User: The target is an Atu4866 domain-containing protein from Actinoplanes.

Target sequence: MRFHRHVDTTDLDAAGVPVGPWLSADGTVRLDIKTDGTYVGKVLGRKRPARGTYHLEDGVLTLDDDSGLHTPVTVRGDALEMAGHRLGRVAL

Starting nanobody, numbered sequentially along the chain: QVQLVESGGGLVQPGGSLRLSCVDSRSSFSDVTRNWYRQAPGKERELVAALFTSGLTYYADSVKGRFTISRDNAKNTVYLQMRDLKPEDTAVYYCNLFYFDDDEEDPWGQGTQVTVSS

Computed backbone of the complex, before any changes:
């Protein structure tokens, strides 16, 4: 059984945050940006996801990992660029 | 350790259909993406379809409109329904679980061959 849960087709967060799940074309990098100010990131084959909060300042999204690592994310239309990866929005 | 068993591959003529199955021998888990990959000889493995826990789906452009991923939770089985098969779909198809839970391995099946040929 499939439930097609539509959350946001236009990314309507008032702050311009690119909420929702994002996936690299080869499926090995997934980033879930949540409306509560947190994120989860995972690389296929690694046992532990990266977790933390994020902030948006001057148009730059920064992921603040619980370990203290800070990762800039560039939003380019319907794509994100992060740590050398290009991620597409997971949509219908 | 999680064991994945694929089945349903075979030889089919162009325009035909097949349904692949992947049985997870362990109980269901919370947040996992269920994936089908394929690899043709001499090519890189590519993601074909994904089913998120939320019910969202992803399809590669090359299969969009022809392939459908689904799951039967009672049987712990994920399916890939393939329609309008083309010679370009010839590959070994692999089932994969991509966990967001801590300390989980991302298991792969051994693969099932799909051959589309006259």
């Amino acid at each position: 059984m499939r439930f097609h849960r539509h959350v946001d087709t236009t990314d309507l967060d008032a702050a311009g945050v690119p909420v929702g799940p994002w996936l690299s074309a080869d499926g090995t990098v997934r980033l879930d940006i949540k409306t509560d100010g947190t994120y989860v990131g995972k690389v296929l084959g690694r046992k532990r996801p990266a977790r933390g909060t994020y902030h948006l300042e001057d148009g730059v999204l920064t992921l603040d990992d619980d370990s203290g690592l800070h990762t800039p994310v560039t939003v380019r239309g319907d794509a994100l660029e992060m740590a050398g990866h290009r991620l597409g929005r997971v949509a219908l | 350790q999680v064991q994945l068993v694929e089945s349903g591959g075979g030889l089919v003529q162009p325009g035909g259909s097949l349904r692949l199955s992947c049985v997870d021998s362990r109980s269901s888990f919370s947040d996992v993406t269920r994936n089908w990959y394929r690899q043709a000889p001499g090519k890189e493995r590519e993601l074909v379809a994904a089913l998120f826990t939320s019910g969202l789906t992803y399809y590669a452009d090359s299969v969009k409109g022809r392939f459908t991923i689904s799951r039967d939770n009672a049987k712990n089985t994920v399916y890939l329904q393939m329609r309008d098969l083309k010679p370009e779909d010839t590959a070994v198809y692999y089932c994969n679980l991509f966990y967001f839970d801590d300390d989980e391995e991302d298991p792969w099946g051994q693969g099932t061959q799909v051959t589309v040929s006259s």

Model: All structures and outcomes here are computed rather than measured, with each effect drawn from comparing predicted interfaces.

User: The first step makes Thr33Asn and Asp102Glu in the nanobody. Is this variant predicted to bind less well than the starting design?

Model: No, it is predicted to bind better, and it becomes the reference for the next step. In CDR1, Asn33 keeps the hydrogen bond that threonine makes to target Arg30. In CDR3, Asp102 has a salt bridge with target Arg51, whereas the longer Glu102 only grazes target Lys42, Lys47 and Pro49. Hydrogen bonds from binder Tyr37 to target Gly27 and from binder Asp103 to target Lys47 also disappear. These contacts don't explain the gain, and neither mutation can be credited alone.

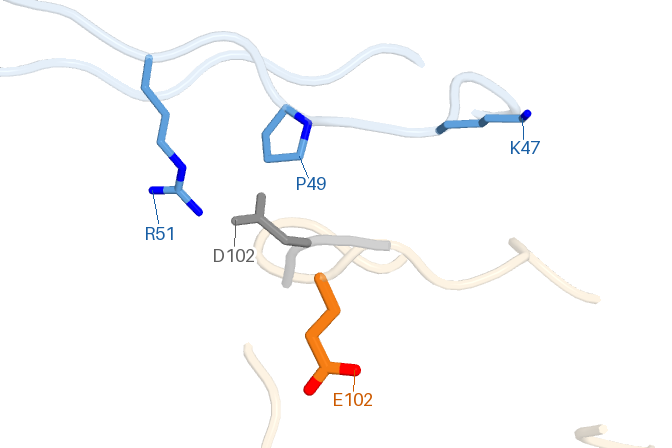
Asp102Glu near target Lys47, Pro49 and Arg51, with the old side chain gray, the new one orange and target residues blue. Here and below, any dashes link polar atoms that lie close in one sampled model; the discussion ignores those that don't recur across predictions.

User: Is Tyr58Arg an upgrade over the reference for predicted binding?

Model: No, it's a large downgrade. Tyr58, in CDR2, rests against target Leu23, and with arginine there the nanobody has no reliable modelled placement. A flexible, charged side chain is probably a poor substitute for an aromatic ring against leucine.

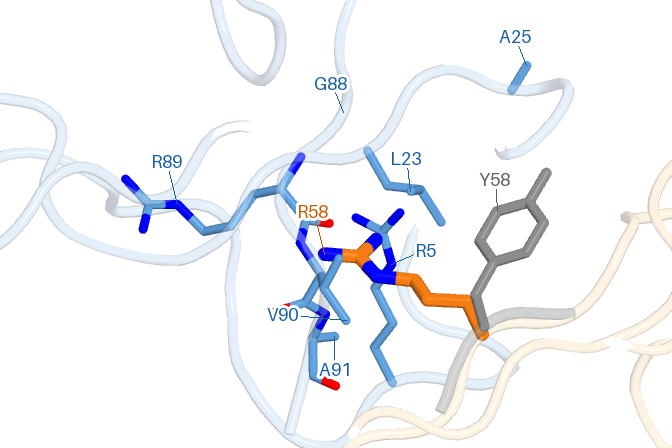
Tyr58Arg overlaid on the reference pose, near target Leu23, Ala25 and Val90.

User: Up, down or flat: predicted binding after Asp31Glu, Phe52Val and Glu102Asp?

Model: Down, sharply, and the binding position becomes uncertain. In the reference, Asp31 in CDR1 forms a salt bridge with target Arg30, Phe52 in CDR2 covers target Leu23, Arg30 and Val90, and Glu102 makes only glancing contact. Valine may be too small to replace the ring, or glutamate may misplace the charge at 31, but this step can't separate the causes.

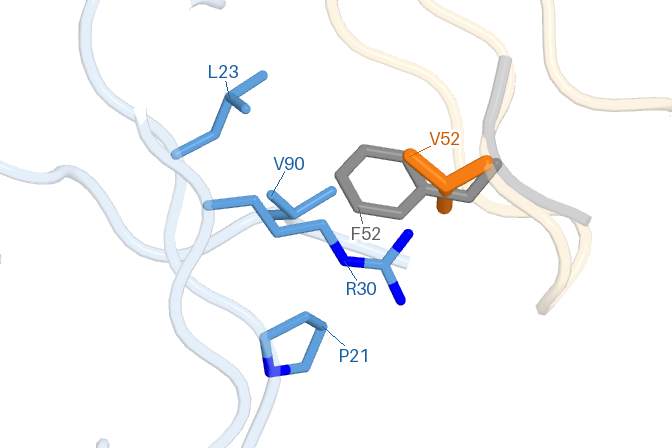
Phe52Val overlaid on the reference pose, with target Pro21, Leu23, Arg30 and Val90.

User: With Asp31Asn and Phe52Tyr, is the nanobody expected to bind less well than the reference?

Model: Yes, far less well, with no dependable predicted complex. Asparagine removes the charge that pairs with target Arg30, and tyrosine adds a hydroxyl to the ring lying against target Leu23 and Val90. Both look conservative, yet either could be responsible.

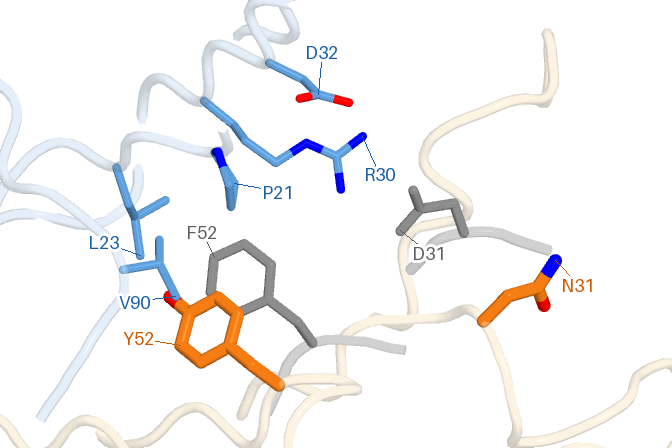
Phe52Tyr and Asp31Asn, with target Leu23, Arg30, Asp32 and Val90.

User: Does Asn33Glu count as a predicted upgrade?

Model: No, it's a steep downgrade. Asn33 hydrogen-bonds to target Arg30, so an acid might seem a natural partner, but the variant finds no convincing fit. Threonine and asparagine both serve here, which suggests a need for something small and neutral. Glutamate is longer and adds negative charge close to binder Asp31.

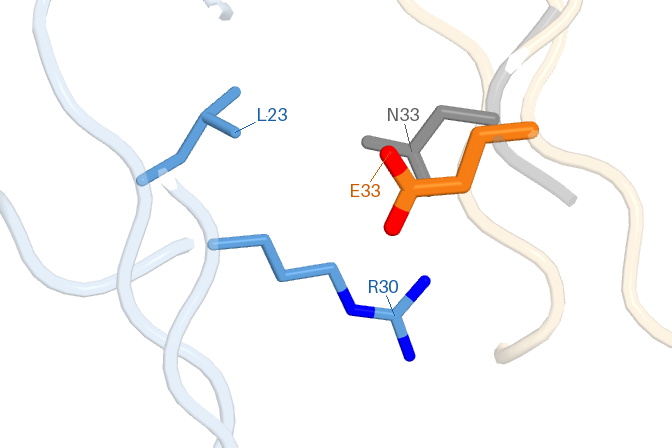
Asn33Glu overlaid on the reference pose, beside target Leu23 and Arg30.

User: Which way does predicted binding go after Leu56Arg, Tyr58Asn and Phe98Val?

Model: Far down, leaving no trustworthy pose. In CDR2, Leu56 meets target Val90 and Leu92, and Tyr58 meets target Leu23. In CDR3, Phe98 lies across target Thr28, Arg30, Lys42, Val43 and Leu44. The mutations make these side chains charged, polar and smaller, respectively, so lost hydrophobic contact is a plausible cause.

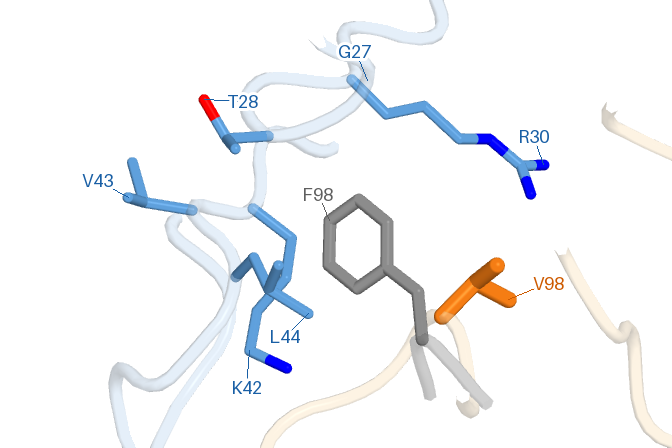
Phe98Val overlaid on the reference pose, with target Thr28, Arg30, Lys42, Val43 and Leu44.

User: Do Asn33Tyr, Phe52Ile and Asp106Glu weaken predicted binding?

Model: Yes, greatly, and no clear docking arrangement emerges. Tyrosine brings bulk to the hydrogen bond with target Arg30, and isoleucine replaces the flat ring at 52. Asp106, in CDR3, forms a salt bridge with target Lys42, touches Leu44 and hydrogen-bonds to the Gly45 backbone. Glutamate keeps the charge but may overreach that arrangement, though it isn't tested alone.

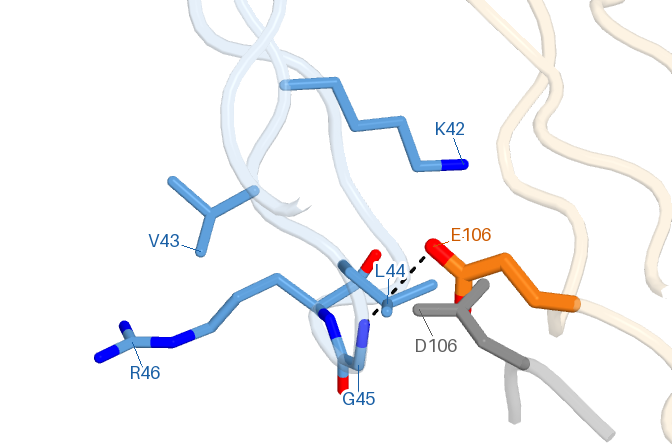
Asp106Glu, with target Lys42, Leu44 and Gly45.

User: Is Phe100Leu expected to be an upgrade?

Model: No, it's a major downgrade, with the nanobody's placement left in doubt. Phe100, in CDR3, spreads over target Arg30, Asp32, Val40, Gly41 and Lys42. Since leucine is also hydrophobic, the site probably needs the broad aromatic face, which can lie along arginine and lysine side chains.

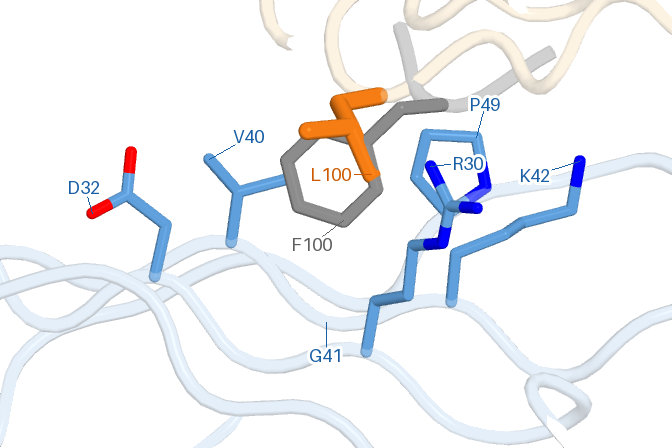
Phe100Leu, with target Arg30, Asp32, Val40, Gly41 and Lys42.

User: Up, down or flat in the predictions: Asp31Asn, Asn96Tyr and Asp103Glu?

Model: Down by a wide margin, without a credible bound pose. Binder residue 31 again loses the charge facing target Arg30. In CDR3, Asn96 only brushes target Leu44, and Asp103 leans on target Arg48. Both are replaced by larger side chains that might not fit, but their effects are entangled with the lost charge.

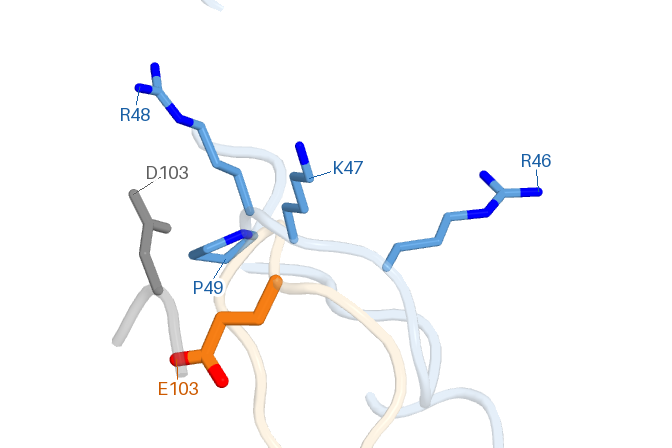
Asp103Glu overlaid on the reference pose, near target Lys47, Arg48 and Pro49.

User: Is a variant with Phe52Pro, Phe98Trp and Glu102Tyr predicted to bind less well than the reference?

Model: Yes, much less well, and its orientation is unresolved. Proline removes the ring covering target Leu23, Arg30 and Val90, and may distort CDR2. Tryptophan could crowd the space between target Thr28 and Leu44, while tyrosine removes an acid near target Lys42 and Lys47. The blame can't be narrowed further.

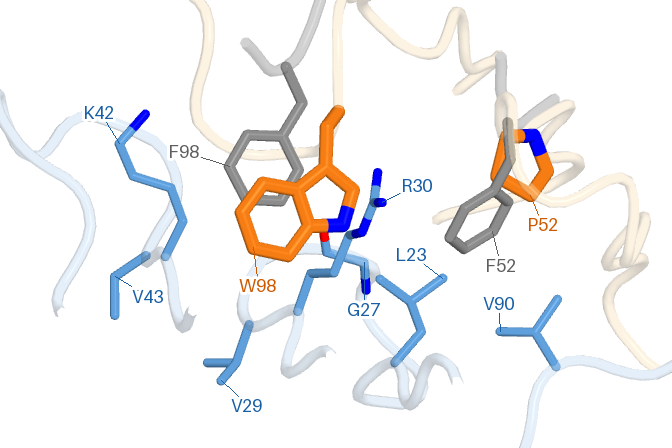
Phe98Trp and Phe52Pro overlaid on the reference pose, with target Leu23, Arg30, Lys42 and Val90.

User: Is Asp31Asn on its own a predicted upgrade?

Model: No, it's a large downgrade, with no settled binding mode. Asp31 pairs with target Arg30 but also sits near the like charge of target Asp32. Asparagine would ease that repulsion while keeping nearly the same shape, so the salt bridge appears to matter more. This mutation could be enough to explain both earlier losses that include it.

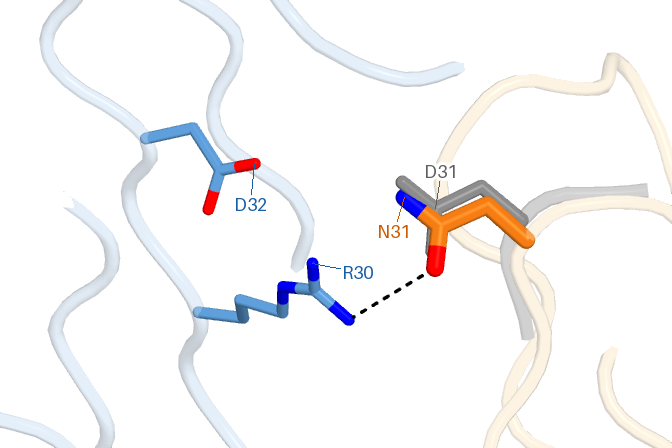
Asp31Asn beside target Arg30 and Asp32.

User: Where does predicted binding move with Leu56Ile, Phe98Pro and Phe100Val?

Model: A long way down, and the modelled complex is unreliable. Isoleucine alters the shape presented to target Val90 and Leu92. The other mutations strip CDR3 of the rings against target Arg30 and Lys42, and proline also constrains the backbone. As leucine already falls short at 100, the smaller valine is a likely contributor.

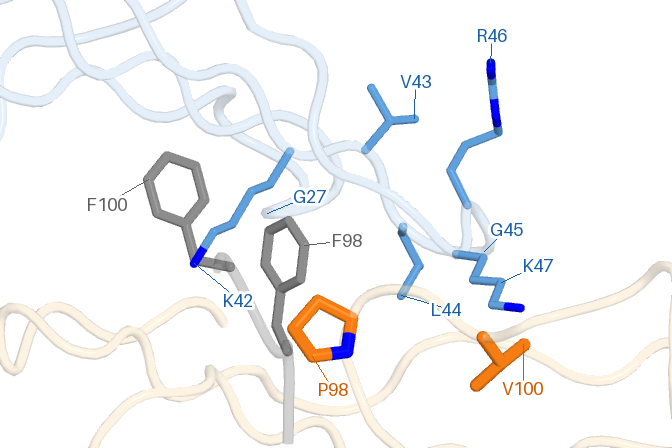
Phe98Pro and Phe100Val, with target Lys42, Val43 and Leu44.

User: Do Leu56Ser, Phe98Met and Phe100Leu lower predicted binding?

Model: Yes, heavily, with no well-defined pose. Serine offers little to the hydrophobic target Val90 and Leu92, and methionine replaces the ring beside target Lys42 and Leu44. But Phe100Leu causes a large loss alone, so this step says little about the other two.

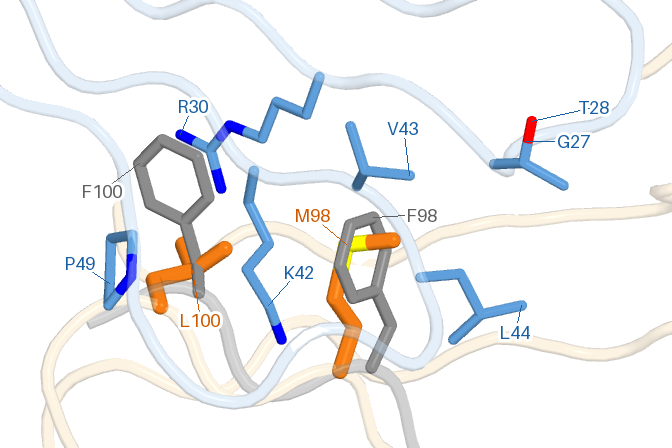
Phe100Leu and Phe98Met, with target Thr28, Arg30, Lys42 and Leu44.

User: Are Phe100Leu and Asp106Asn together an upgrade in the predictions?

Model: No, they're a severe downgrade, and the placement is again doubtful. Asparagine could still hydrogen-bond to the target Gly45 backbone, but cannot form the salt bridge with target Lys42. Any cost of that is masked by the loss of the ring at 100.

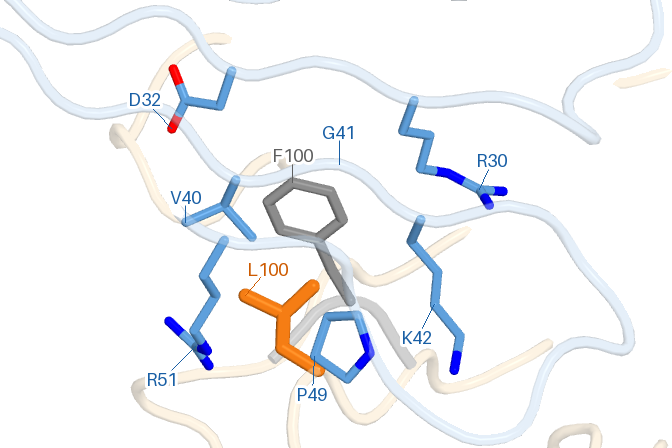
Phe100Leu, with target Arg30, Val40, Lys42 and Arg51.

User: Up, down or flat: predicted binding after Tyr99Ile?

Model: Up, and this variant becomes the reference. Residue 99 in CDR3 makes a backbone hydrogen bond to target Lys42, which survives the swap, and binder Glu104 gains a backbone hydrogen bond to the same lysine. Isoleucine's branched side chain favors an extended backbone, so it may help by shaping the loop.

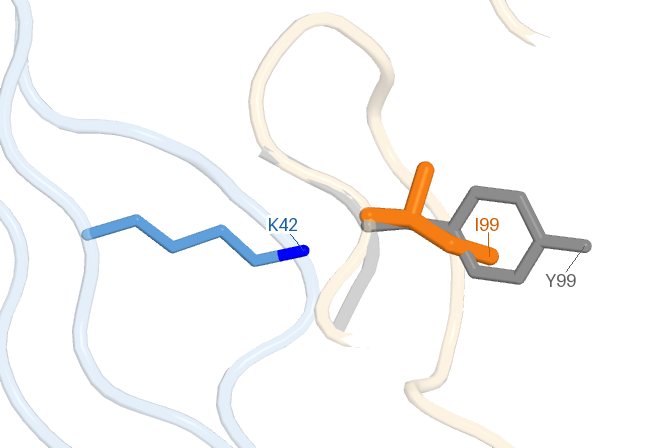
Tyr99Ile beside target Lys42.

User: With Phe98Tyr, Asp103Glu and Asp106Met, is binding expected to be weaker than for that reference?

Model: Yes, far weaker, with no reliable fit. Tyrosine adds a hydroxyl to the ring among target Thr28, Val43 and Leu44, and glutamate lengthens Asp103, which now forms a salt bridge with target Arg48. Methionine at 106 can neither pair with target Lys42 nor replace aspartate's hydrogen bond to target Gly45. That seems the most drastic change, although it isn't isolated.

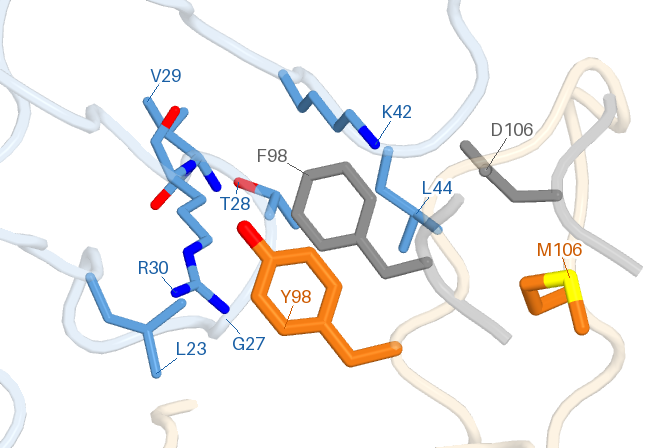
Phe98Tyr and Asp106Met, with target Thr28, Arg30, Lys42 and Leu44.

User: Is the combination of Thr53Asn, Phe98Met and Glu102Asp a predicted upgrade?

Model: Yes, it's an upgrade, and all three mutations are kept. Residue 53, in CDR2, has no consistent target contact before or after. Met98 still touches target Thr28, Lys42 and Leu44, but gives up phenylalanine's contacts with Arg30 and Val43. Asp102 regains the salt bridge with target Arg51 that glutamate lacks.

The neighbors shift too. Binder Phe100 leaves target Asp32 and Gly41, reaches Pro49, and forms a backbone hydrogen bond to Arg51, while binder Asp101 loses one to that arginine. Binder Asp103 recovers its backbone bond with target Lys47. CDR3 may be seated better, but no single mutation can take the credit.

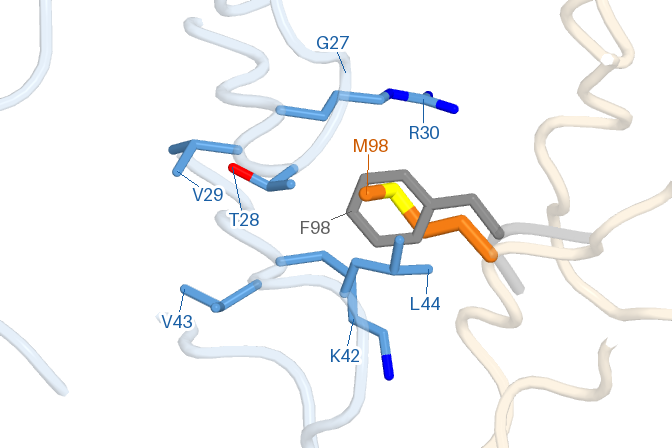
Phe98Met, with target Thr28, Arg30, Lys42, Val43 and Leu44.

User: Which design comes out best overall?

Model: That last variant, which has a confidently modelled interface and is predicted to bind far better than the start. It carries Thr33Asn, Thr53Asn, Phe98Met and Tyr99Ile, with residue 102 back at its original aspartate.

Its sequence is: QVQLVESGGGLVQPGGSLRLSCVDSRSSFSDVNRNWYRQAPGKERELVAALFNSGLTYYADSVKGRFTISRDNAKNTVYLQMRDLKPEDTAVYYCNLMIFDDDEEDPWGQGTQVTVSS

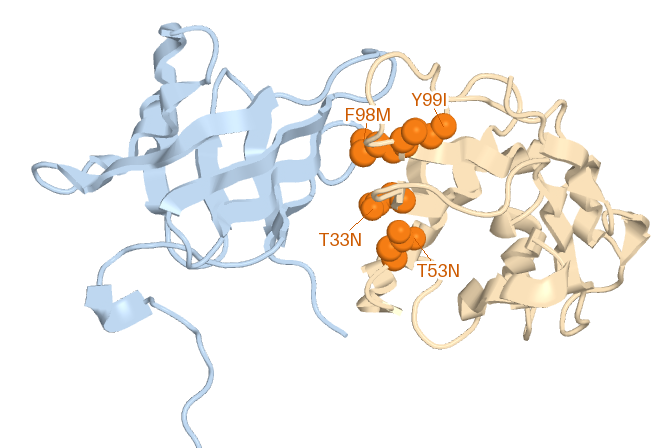
The whole final complex, with the target pale blue, the nanobody pale orange and side chains that differ from the start as orange spheres.

User: What does this target want from a binder?

Model: The predictions favor hydrophobic cover for its exposed strands and acids for its basic residues. Around target Arg30, they favor the binder's Asp31, a small neutral hydrogen-bonding residue at 33, and phenylalanine at 52 and 100. In CDR2, Phe52, Leu56 and Tyr58 cover the patch formed by target Pro21, Leu23, Val90 and Leu92.

In CDR3, methionine or phenylalanine fits at 98, and isoleucine is preferred to tyrosine at 99. Binder Asp102, Asp103, Glu105 and Asp106 pair with target Arg51, Arg48, Lys47 and Lys42, respectively. From the framework, Tyr37 and Leu47 meet target Asp26 and Gly27, and Trp108 meets target Leu44.

The clearest things to avoid are those that lower predicted binding alone: neutralizing Asp31, glutamate at 33, arginine at 58 and leucine at 100. Changes at 52, 56, 96, 103 and 106 appear only in losing combinations, so the predictions favor leaving those positions as they are, though on weaker evidence.